User: What surface does this nanobody cover on its target, an Imm33-like domain-containing protein from Acinetobacter?

Target: MVAVALDSLGKIPITGIRNILEEGENISWFFYCGEFSEDDDFFKPMHISHLENYLPEVIPYLALEEGFRFVIDKQGYEDVWKEE

Starting nanobody: EVQLVESGGGLVQPGGSLRLSCAASGFTVSNYAMGWFRQAPGQEREFVAAIGAISGRTDYSDSAEGRFTISRDNAKNTVYLQMNSLKPEDTGVYFCARIRGINRPNEVDVWGQGTQVTVSS

Here is the predicted structure of the unmutated complex.
């Protein structure tokens, strides 16, 4: 399971966040496009098997370790860092 | 402990080639942007080349473009700089670096100790 801001799809840039899983959590990856929103309904759960259909650009980034974040666009921009 | 160890420097004639290696330990090299910098005596360190984290995109300084190639071998956790058509102006200490991102080459968080490259007749 991953979390995707479905209503943000199509916007630029694409942001991915791999949180460190804590006890009781089952979603590590969060993806959104454009600006972040704190609305409770911003993120929707999605099976990881469907992710490529909605956000094919993020698939290579699933190899990142916990605690990493990235921002990409469709023009070759890439920013990848570990949140401390 | 995070560490970068460069090797492969030496003395070479103009027009020659060298391959520098940067062995990384304490982290997975493909999770970070990596770069090569160089410093001539009396000069500030200058950017030479970078390779992006996951994307593997490369970027080069004007002086390196077309002559140098940055690459990495994820299985060996190692970054390389292939330097061809070397000129006396390329002389300096070459440093491997872990950088925050390919678009942020001035934000280096880990430096290697450097390897000397001397291009002279």
């Amino acid at each position: 399971m991953v979390a995707v801001a479905l209503d943000s799809l199509g916007k630029i840039p694409i942001t991915g966040i791999r949180n460190i899983l804590e006890e009781g959590e089952n979603i590590s990856w969060f993806f959104y496009c454009g600006e972040f929103s704190e609305d409770d309904d911003f993120f929707k759960p999605m099976h990881i098997s469907h992710l490529e259909n909605y956000l094919p650009e993020v698939i290579p980034y699933l190899a990142l370790e916990e605690g990493f974040r990235f921002v990409i666009d469709k023009q070759g921009y890439e920013d990848v860092w570990k949140e401390e | 402990e995070v560490q970068l160890v460069e090797s492969g420097g030496g003395l070479v004639q103009p027009g020659g080639s060298l391959r520098l290696s940067c062995a990384a330990s304490g982290f997975t090299v493909s999770n970070y942007a990596m770069g090569w910098f160089r410093q001539a005596p009396g000069q500030e360190r200058e950017f030479v080349a970078a390779i992006g984290a996951i994307s593997g995109r490369t970027d080069y300084s004007d002086s390196a473009e077309g002559r140098f190639t940055i690459s990495r071998d994820n299985a060996k956790n190692t970054v390389y700089l292939q330097m061809n058509s070397l000129k006396p102006e390329d002389t300096g200490v070459y440093f491997c670096a872990r950088i925050r991102g390919i678009n942020r080459p001035n934000e280096v968080d880990v430096w290697g100790q450097g390897t000397q490259v001397t291009v002279s007749s």

Model: It covers the target's strand from Glu78 to Trp81, the preceding loop, and a neighbouring hydrophobic patch of Pro60, Tyr61, Leu64 and Phe68. Numbering is sequential along each chain, without an antibody scheme. All structures and binding outcomes here are computed, and none has been measured.

User: If the nanobody carries p.Ile54Leu and p.Ser55Ile, does binding suffer?

Model: Yes, predicted binding suffers. In CDR2, Ile54 rests against target Pro60, Tyr61 and Leu64, while Ser55 hydrogen-bonds to target Glu78. Isoleucine lacks serine's hydroxyl, but the variant has no reliable pose, and neither mutation can be blamed alone.

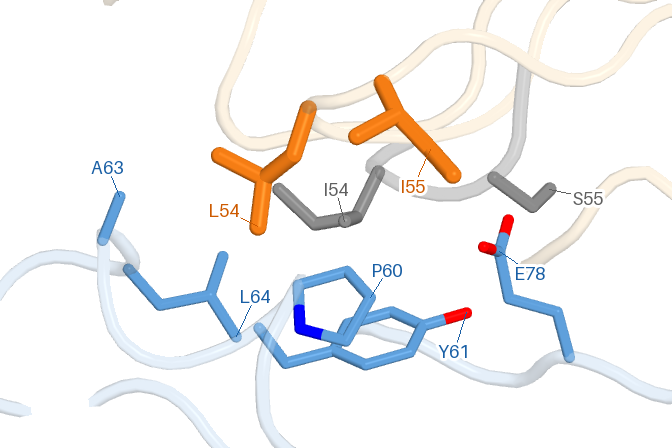
The p.Ile54Leu and p.Ser55Ile sites, with old side chains gray, new ones orange, and target Pro60, Tyr61, Leu64 and Glu78 blue. Each close-up shows one of several predicted models, with close polar atoms joined by dashes; the description keeps to bonds found in a majority of the models.

User: Is the p.Arg100Leu variant a stronger or weaker binder than the best design so far?

Model: A weaker one, as modelled. Arg100 in CDR3 lies against target Trp81. Leucine's placement is uncertain, but it may lack the reach or polarity this spot needs.

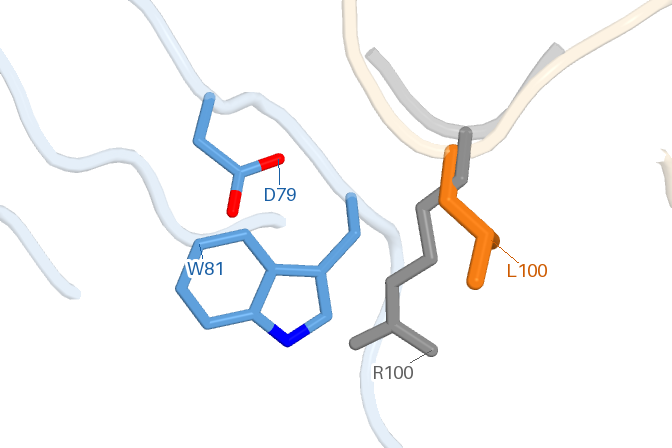
The p.Arg100Leu site with target Asp79 and Trp81.

User: Is the variant with p.Ala53His and p.Arg104Tyr worse at binding?

Model: Yes, it is predicted to be far worse. Ala53 in CDR2 touches target Val80 and bonds through its backbone to target Glu78, while Arg104 in CDR3 forms a salt bridge with target Asp79. Histidine may crowd the strand, though no dependable structure confirms this.

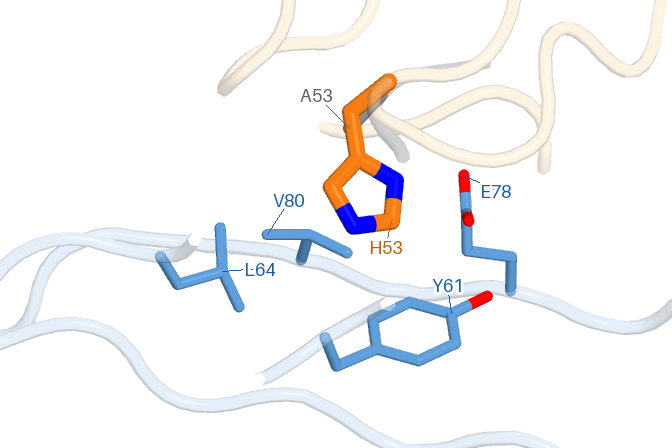
The p.Ala53His mutation laid onto the earlier pose, with target Tyr61, Leu64, Glu78 and Val80.

User: Are p.Ile54Asp and p.Arg104Val expected to increase affinity?

Model: No, a decrease is expected. The new contacts are unresolved, but aspartate would bring a charge to the target's hydrophobic patch, and valine cannot keep the salt bridge. Either could contribute.

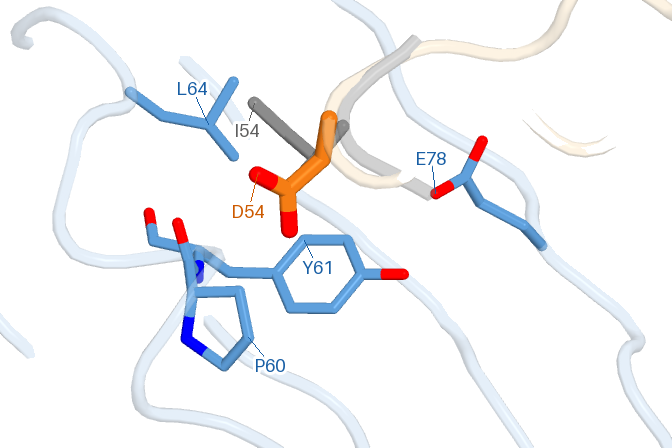
The p.Ile54Asp mutation laid onto the earlier pose, with target Pro60, Tyr61, Leu64 and Glu78.

User: Does p.Arg104Phe make the association less stable?

Model: No, predicted stability is about the same. The salt bridge to target Asp79 disappears and phenylalanine finds no lasting partner, which suggests that this bridge is dispensable. The mutation is not carried forward.

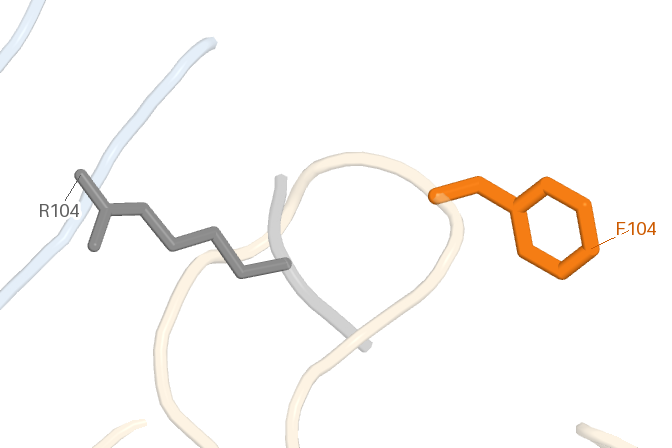
The p.Arg104Phe site, with the old binder laid onto the new pose.

User: Give me a call on p.Thr28Tyr with p.Arg104His: keep, cut, or indifferent?

Model: Cut; predicted binding worsens. Thr28 in CDR1 hydrogen-bonds to target Glu65, and tyrosine may be too long to substitute. With the pose uncertain and Arg104 also replaced, the cause stays open.

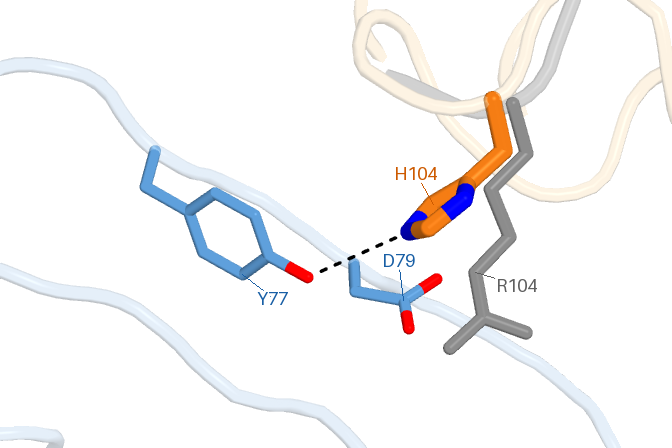
The p.Arg104His site with target Tyr77 and Asp79.

User: Would binding suffer with p.Tyr32Ser?

Model: Yes, predicted binding suffers greatly. Tyr32 in CDR1 leans on target Phe68. The variant cannot be placed reliably, but little serine probably cannot replace that aromatic packing.

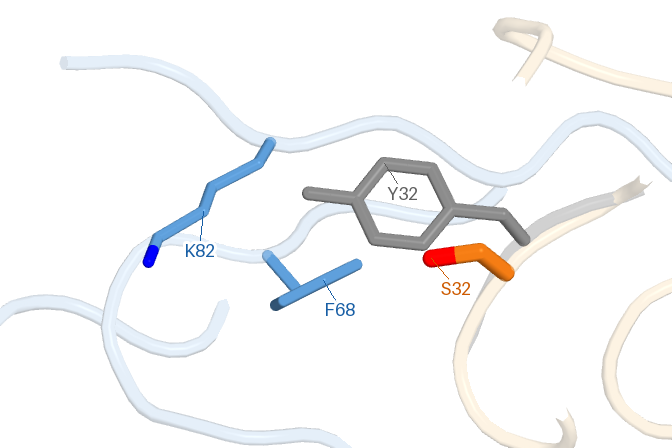
The p.Tyr32Ser site with target Phe68 and Lys82.

User: Do p.Gly101Arg and p.Asn103Ser make a stronger binder or a weaker one?

Model: Neither; modelled binding is equivalent. In CDR3, Arg101 gains a salt bridge to target Asp79 where glycine has no lasting contact. Ser103 loses asparagine's packing against target Tyr77 and its bond to the target's Glu78 backbone. Gain and loss may cancel, and neither mutation is kept.

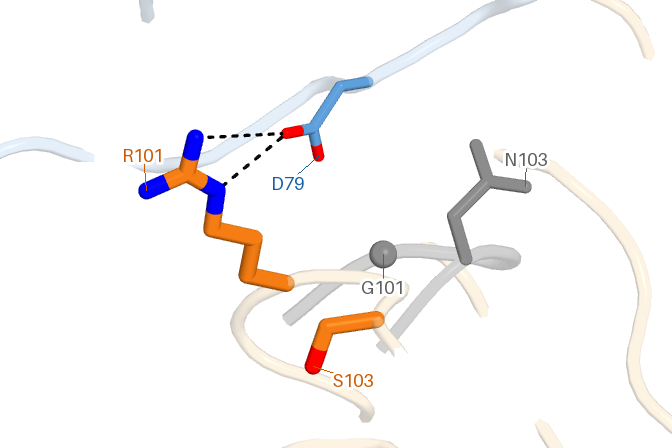
The p.Gly101Arg and p.Asn103Ser sites with target Asp79, the old binder laid onto the new pose.

User: Is the p.Ala53Asn variant worse at binding?

Model: Yes, far worse in the prediction, with no trustworthy pose. Alanine's methyl sits against target Val80 while its backbone bonds to target Glu78, so a larger, polar side chain plausibly pushes that backbone away.

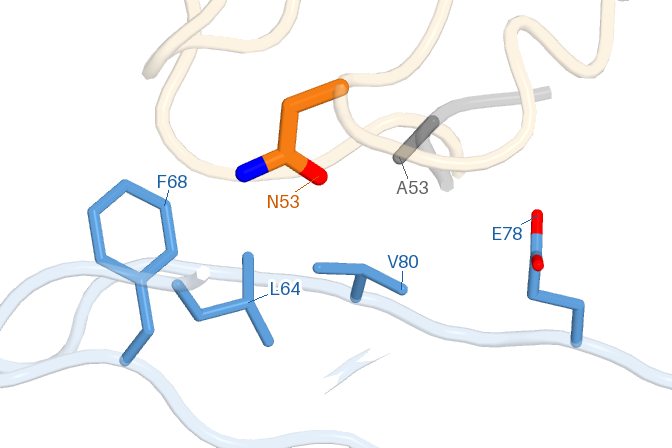
The p.Ala53Asn site with target Leu64, Phe68, Glu78 and Val80.

User: Should p.Ser55Pro with p.Gly101Leu increase affinity?

Model: No, little change is expected. Proline gives up serine's bonds to target Glu78, while Leu101 gains packing against target Tyr77 and Asp79. Nearby, binder Asn31 replaces Thr28 in bonding to target Glu65. The trades appear to balance, and the start remains the best design so far.

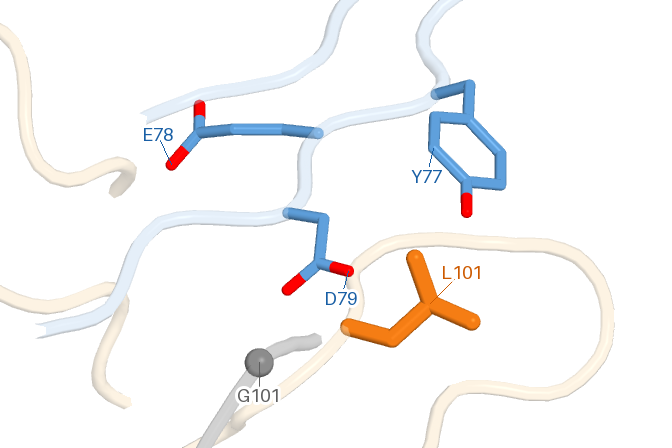
The p.Gly101Leu site with target Tyr77, Glu78 and Asp79.

User: Do p.Asn31Ser and p.Gly52Tyr make the association less stable?

Model: No, it is predicted to become more stable, making this the best design so far. In CDR1, Asn31 touches target Leu64, Glu65 and Phe68, whereas serine keeps only Phe68. In CDR2, Gly52 grazes target Glu78, whereas tyrosine lies against both Gly76 and Glu78 and bonds to the Gly76 backbone.

The backbones of binder Gly101 and Ile102 gain bonds to target Asp79 and Glu78, while binder Thr28 and Ser55 lose their hydrogen bonds. Both mutations carry forward, and neither earns the credit alone.

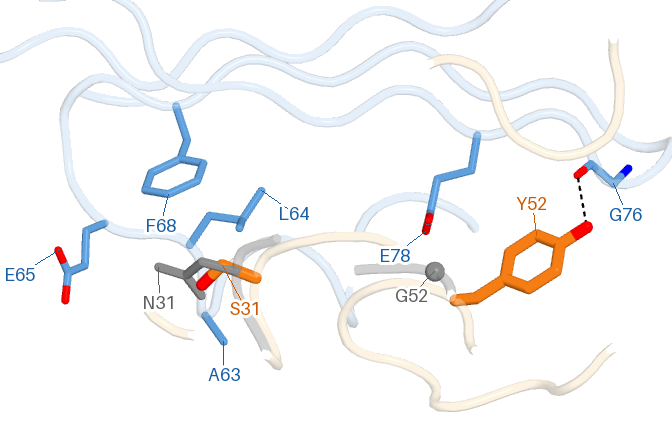
The p.Asn31Ser and p.Gly52Tyr sites with target Leu64, Glu65, Phe68, Gly76 and Glu78.

User: What about p.Asn103Leu: keep, cut, or indifferent?

Model: Cut; computed binding worsens sharply. Binder Asn103 now touches target Gly76 and bonds to the target's Gln75 backbone. Leucine yields no clear pose, but a hydrophobic side chain may suit this polar loop poorly.

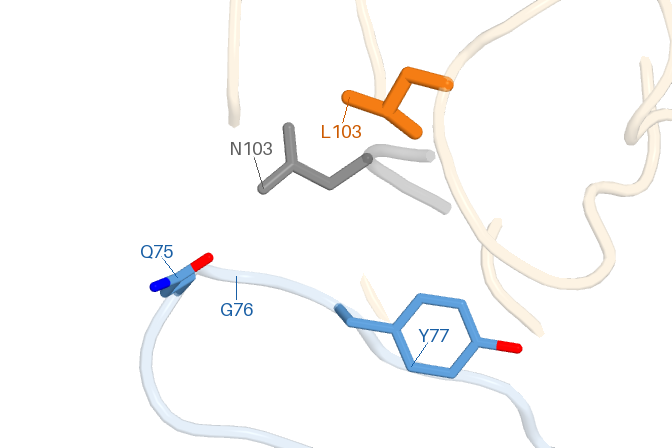
The p.Asn103Leu site with target Gln75, Gly76 and Tyr77.

User: If p.Arg100Phe is made, does binding suffer?

Model: Yes, severely, according to the prediction. Binder Arg100 now lies against target Trp81 and forms a salt bridge with target Asp79. Phenylalanine's contacts are uncertain, but like leucine it offers no polar group, which may be the shared problem.

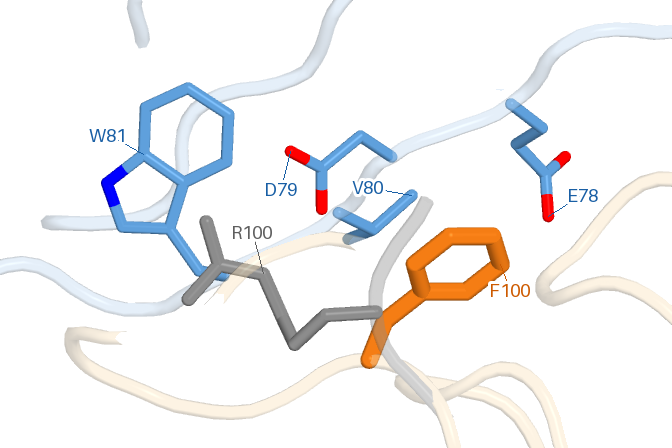
The p.Arg100Phe site with target Glu78, Asp79, Val80 and Trp81.

User: Which describes p.Ala53Gly with p.Gly101Tyr: stronger or weaker?

Model: Much weaker, as predicted, and without a settled pose. Glycine removes the methyl that meets target Val80, and tyrosine may disturb the bond from the binder's Gly101 backbone to target Asp79. Their effects cannot be separated.

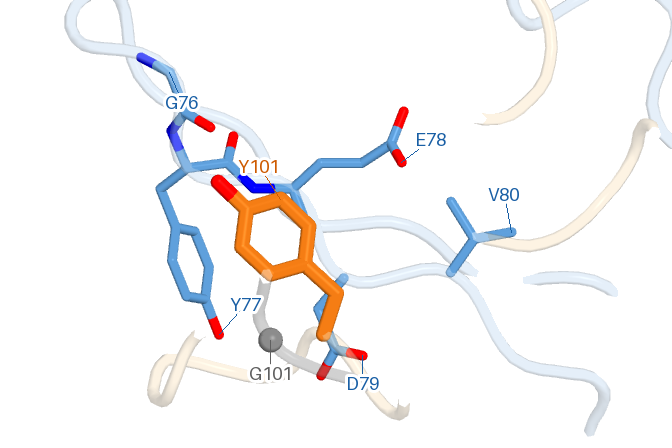
The p.Gly101Tyr mutation laid onto the earlier pose, with target Gly76 through Val80.

User: Is the variant with p.Arg100Asn and p.Asn103Arg worse at binding?

Model: No, it is predicted to be better, and becomes the best design so far. Asn100 stays against target Trp81 and trades the Asp79 salt bridge for a bond to the target's Lys82 backbone. Arg103 gives up asparagine's contacts with target Gln75 and Gly76, and only brushes Tyr77 and Asp79.

The pose shifts. Binder Gly101 pairs backbone to backbone with target Val80, and the backbones of binder Ile54 and Ser55 bond to target Glu78. Earlier bonds from binder Tyr52, Gly101 and Ile102 are lost. The pair may work by letting the loops fit the strand better.

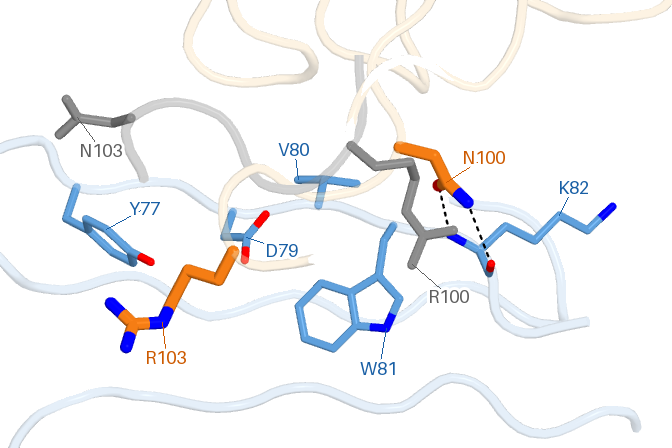
The p.Arg100Asn and p.Asn103Arg sites with target Tyr77 and Asp79 through Lys82, the old binder laid onto the new pose.

User: Are p.Ser31Asn and p.Gly101Tyr expected to raise affinity?

Model: No, a large decrease is expected. Binder Ser31 touches target Phe68, and Gly101 holds the backbone of target Val80. Tyrosine may obstruct that close approach, but the geometry is unreliable and the restored asparagine could also matter.

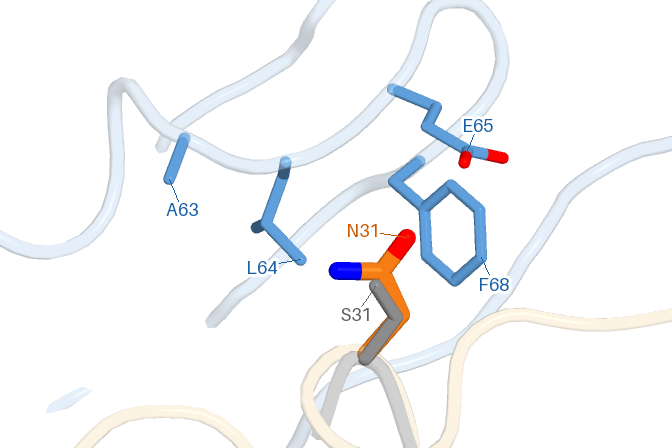
The p.Ser31Asn site with target Ala63, Leu64, Glu65 and Phe68.

User: Does p.Ala53Leu destabilize the association?

Model: Yes, the modelled association is far less stable. No convincing pose emerges, but nonpolar leucine fares as badly as asparagine does earlier, suggesting that space beside target Glu78 and Val80 is the constraint.

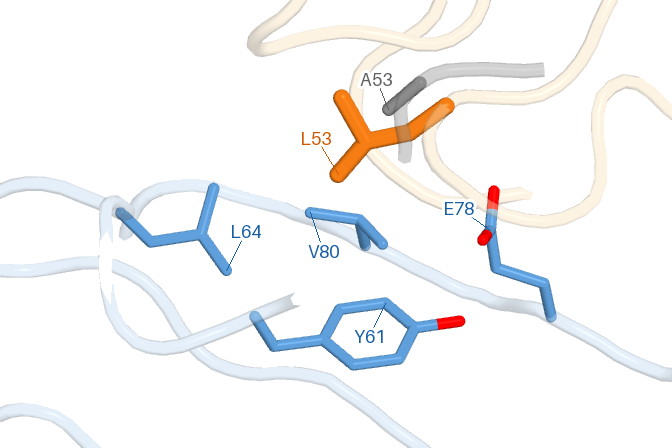
The p.Ala53Leu site with target Tyr61, Leu64, Glu78 and Val80.

User: Your call on p.Tyr52Ala with p.Asn100Arg: keep, cut, or indifferent?

Model: Cut; predicted binding worsens greatly. Ala52 loses most of tyrosine's contact with target Glu78. Arg100 regains the salt bridge to target Asp79 but loses the Lys82 bond, and binder Gly101 switches from target Val80 back to Asp79. Undoing that backbone pairing may be the cost, though neither mutation is isolated.

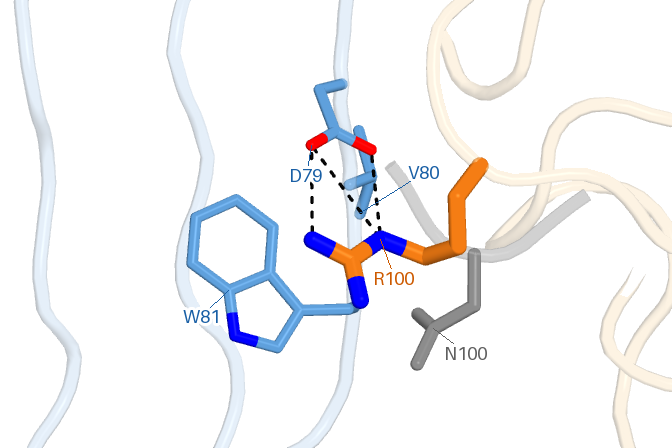
The p.Asn100Arg site with target Asp79, Val80 and Trp81, the old binder laid onto the new pose.

User: Would binding suffer with p.Tyr52Gly?

Model: No, predicted binding actually improves, and the mutation is kept. Glycine gives up tyrosine's packing and scarcely reaches target Glu78, but binder Ser55 regains its side-chain bond to that glutamate. In this pose, removing the ring may leave room for the hydroxyl.

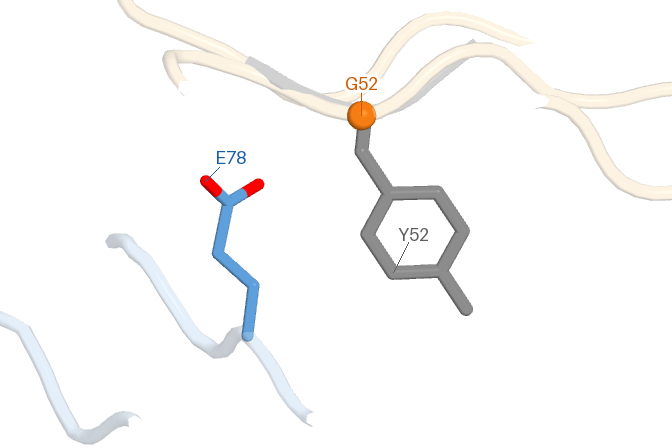
The p.Tyr52Gly site with target Glu78.

User: Which design is best overall?

Model: It is this one: EVQLVESGGGLVQPGGSLRLSCAASGFTVSSYAMGWFRQAPGQEREFVAAIGAISGRTDYSDSAEGRFTISRDNAKNTVYLQMNSLKPEDTGVYFCARINGIRRPNEVDVWGQGTQVTVSS

It carries p.Asn31Ser, p.Arg100Asn and p.Asn103Arg, with position 52 back to glycine. It is predicted to bind far better than the start, and its interface is modelled with confidence.

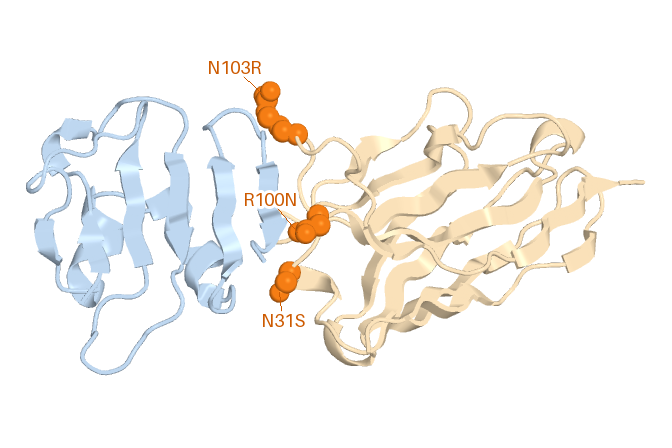
The whole final complex, with the target pale blue, the binder pale orange, and side chains that differ from the start as orange spheres.

User: What does this target want from a binder?

Model: The predictions favor hydrogen bonds along the target's strand, with hydrophobic packing beside it. In CDR1, that means small Ser31 and aromatic Tyr32 against target Phe68. In CDR2, it means glycine at 52, alanine at 53 against target Val80, hydrophobic Ile54 on target Pro60, Tyr61 and Leu64, and Ser55 bonding to target Glu78. In CDR3, short, polar Asn100 meets target Trp81 and Lys82, Gly101 pairs with target Val80, and Ile102 covers target Tyr77 and Asp79.

They disfavor enlarging binder Ala53, shrinking Tyr32 to serine, and the hydrophobic replacements tried at 100 and 103. Tyrosine at 101 is suspect too, though it appears only in paired mutations. A salt bridge to target Asp79 seems optional, and less valuable than a close backbone fit along the strand.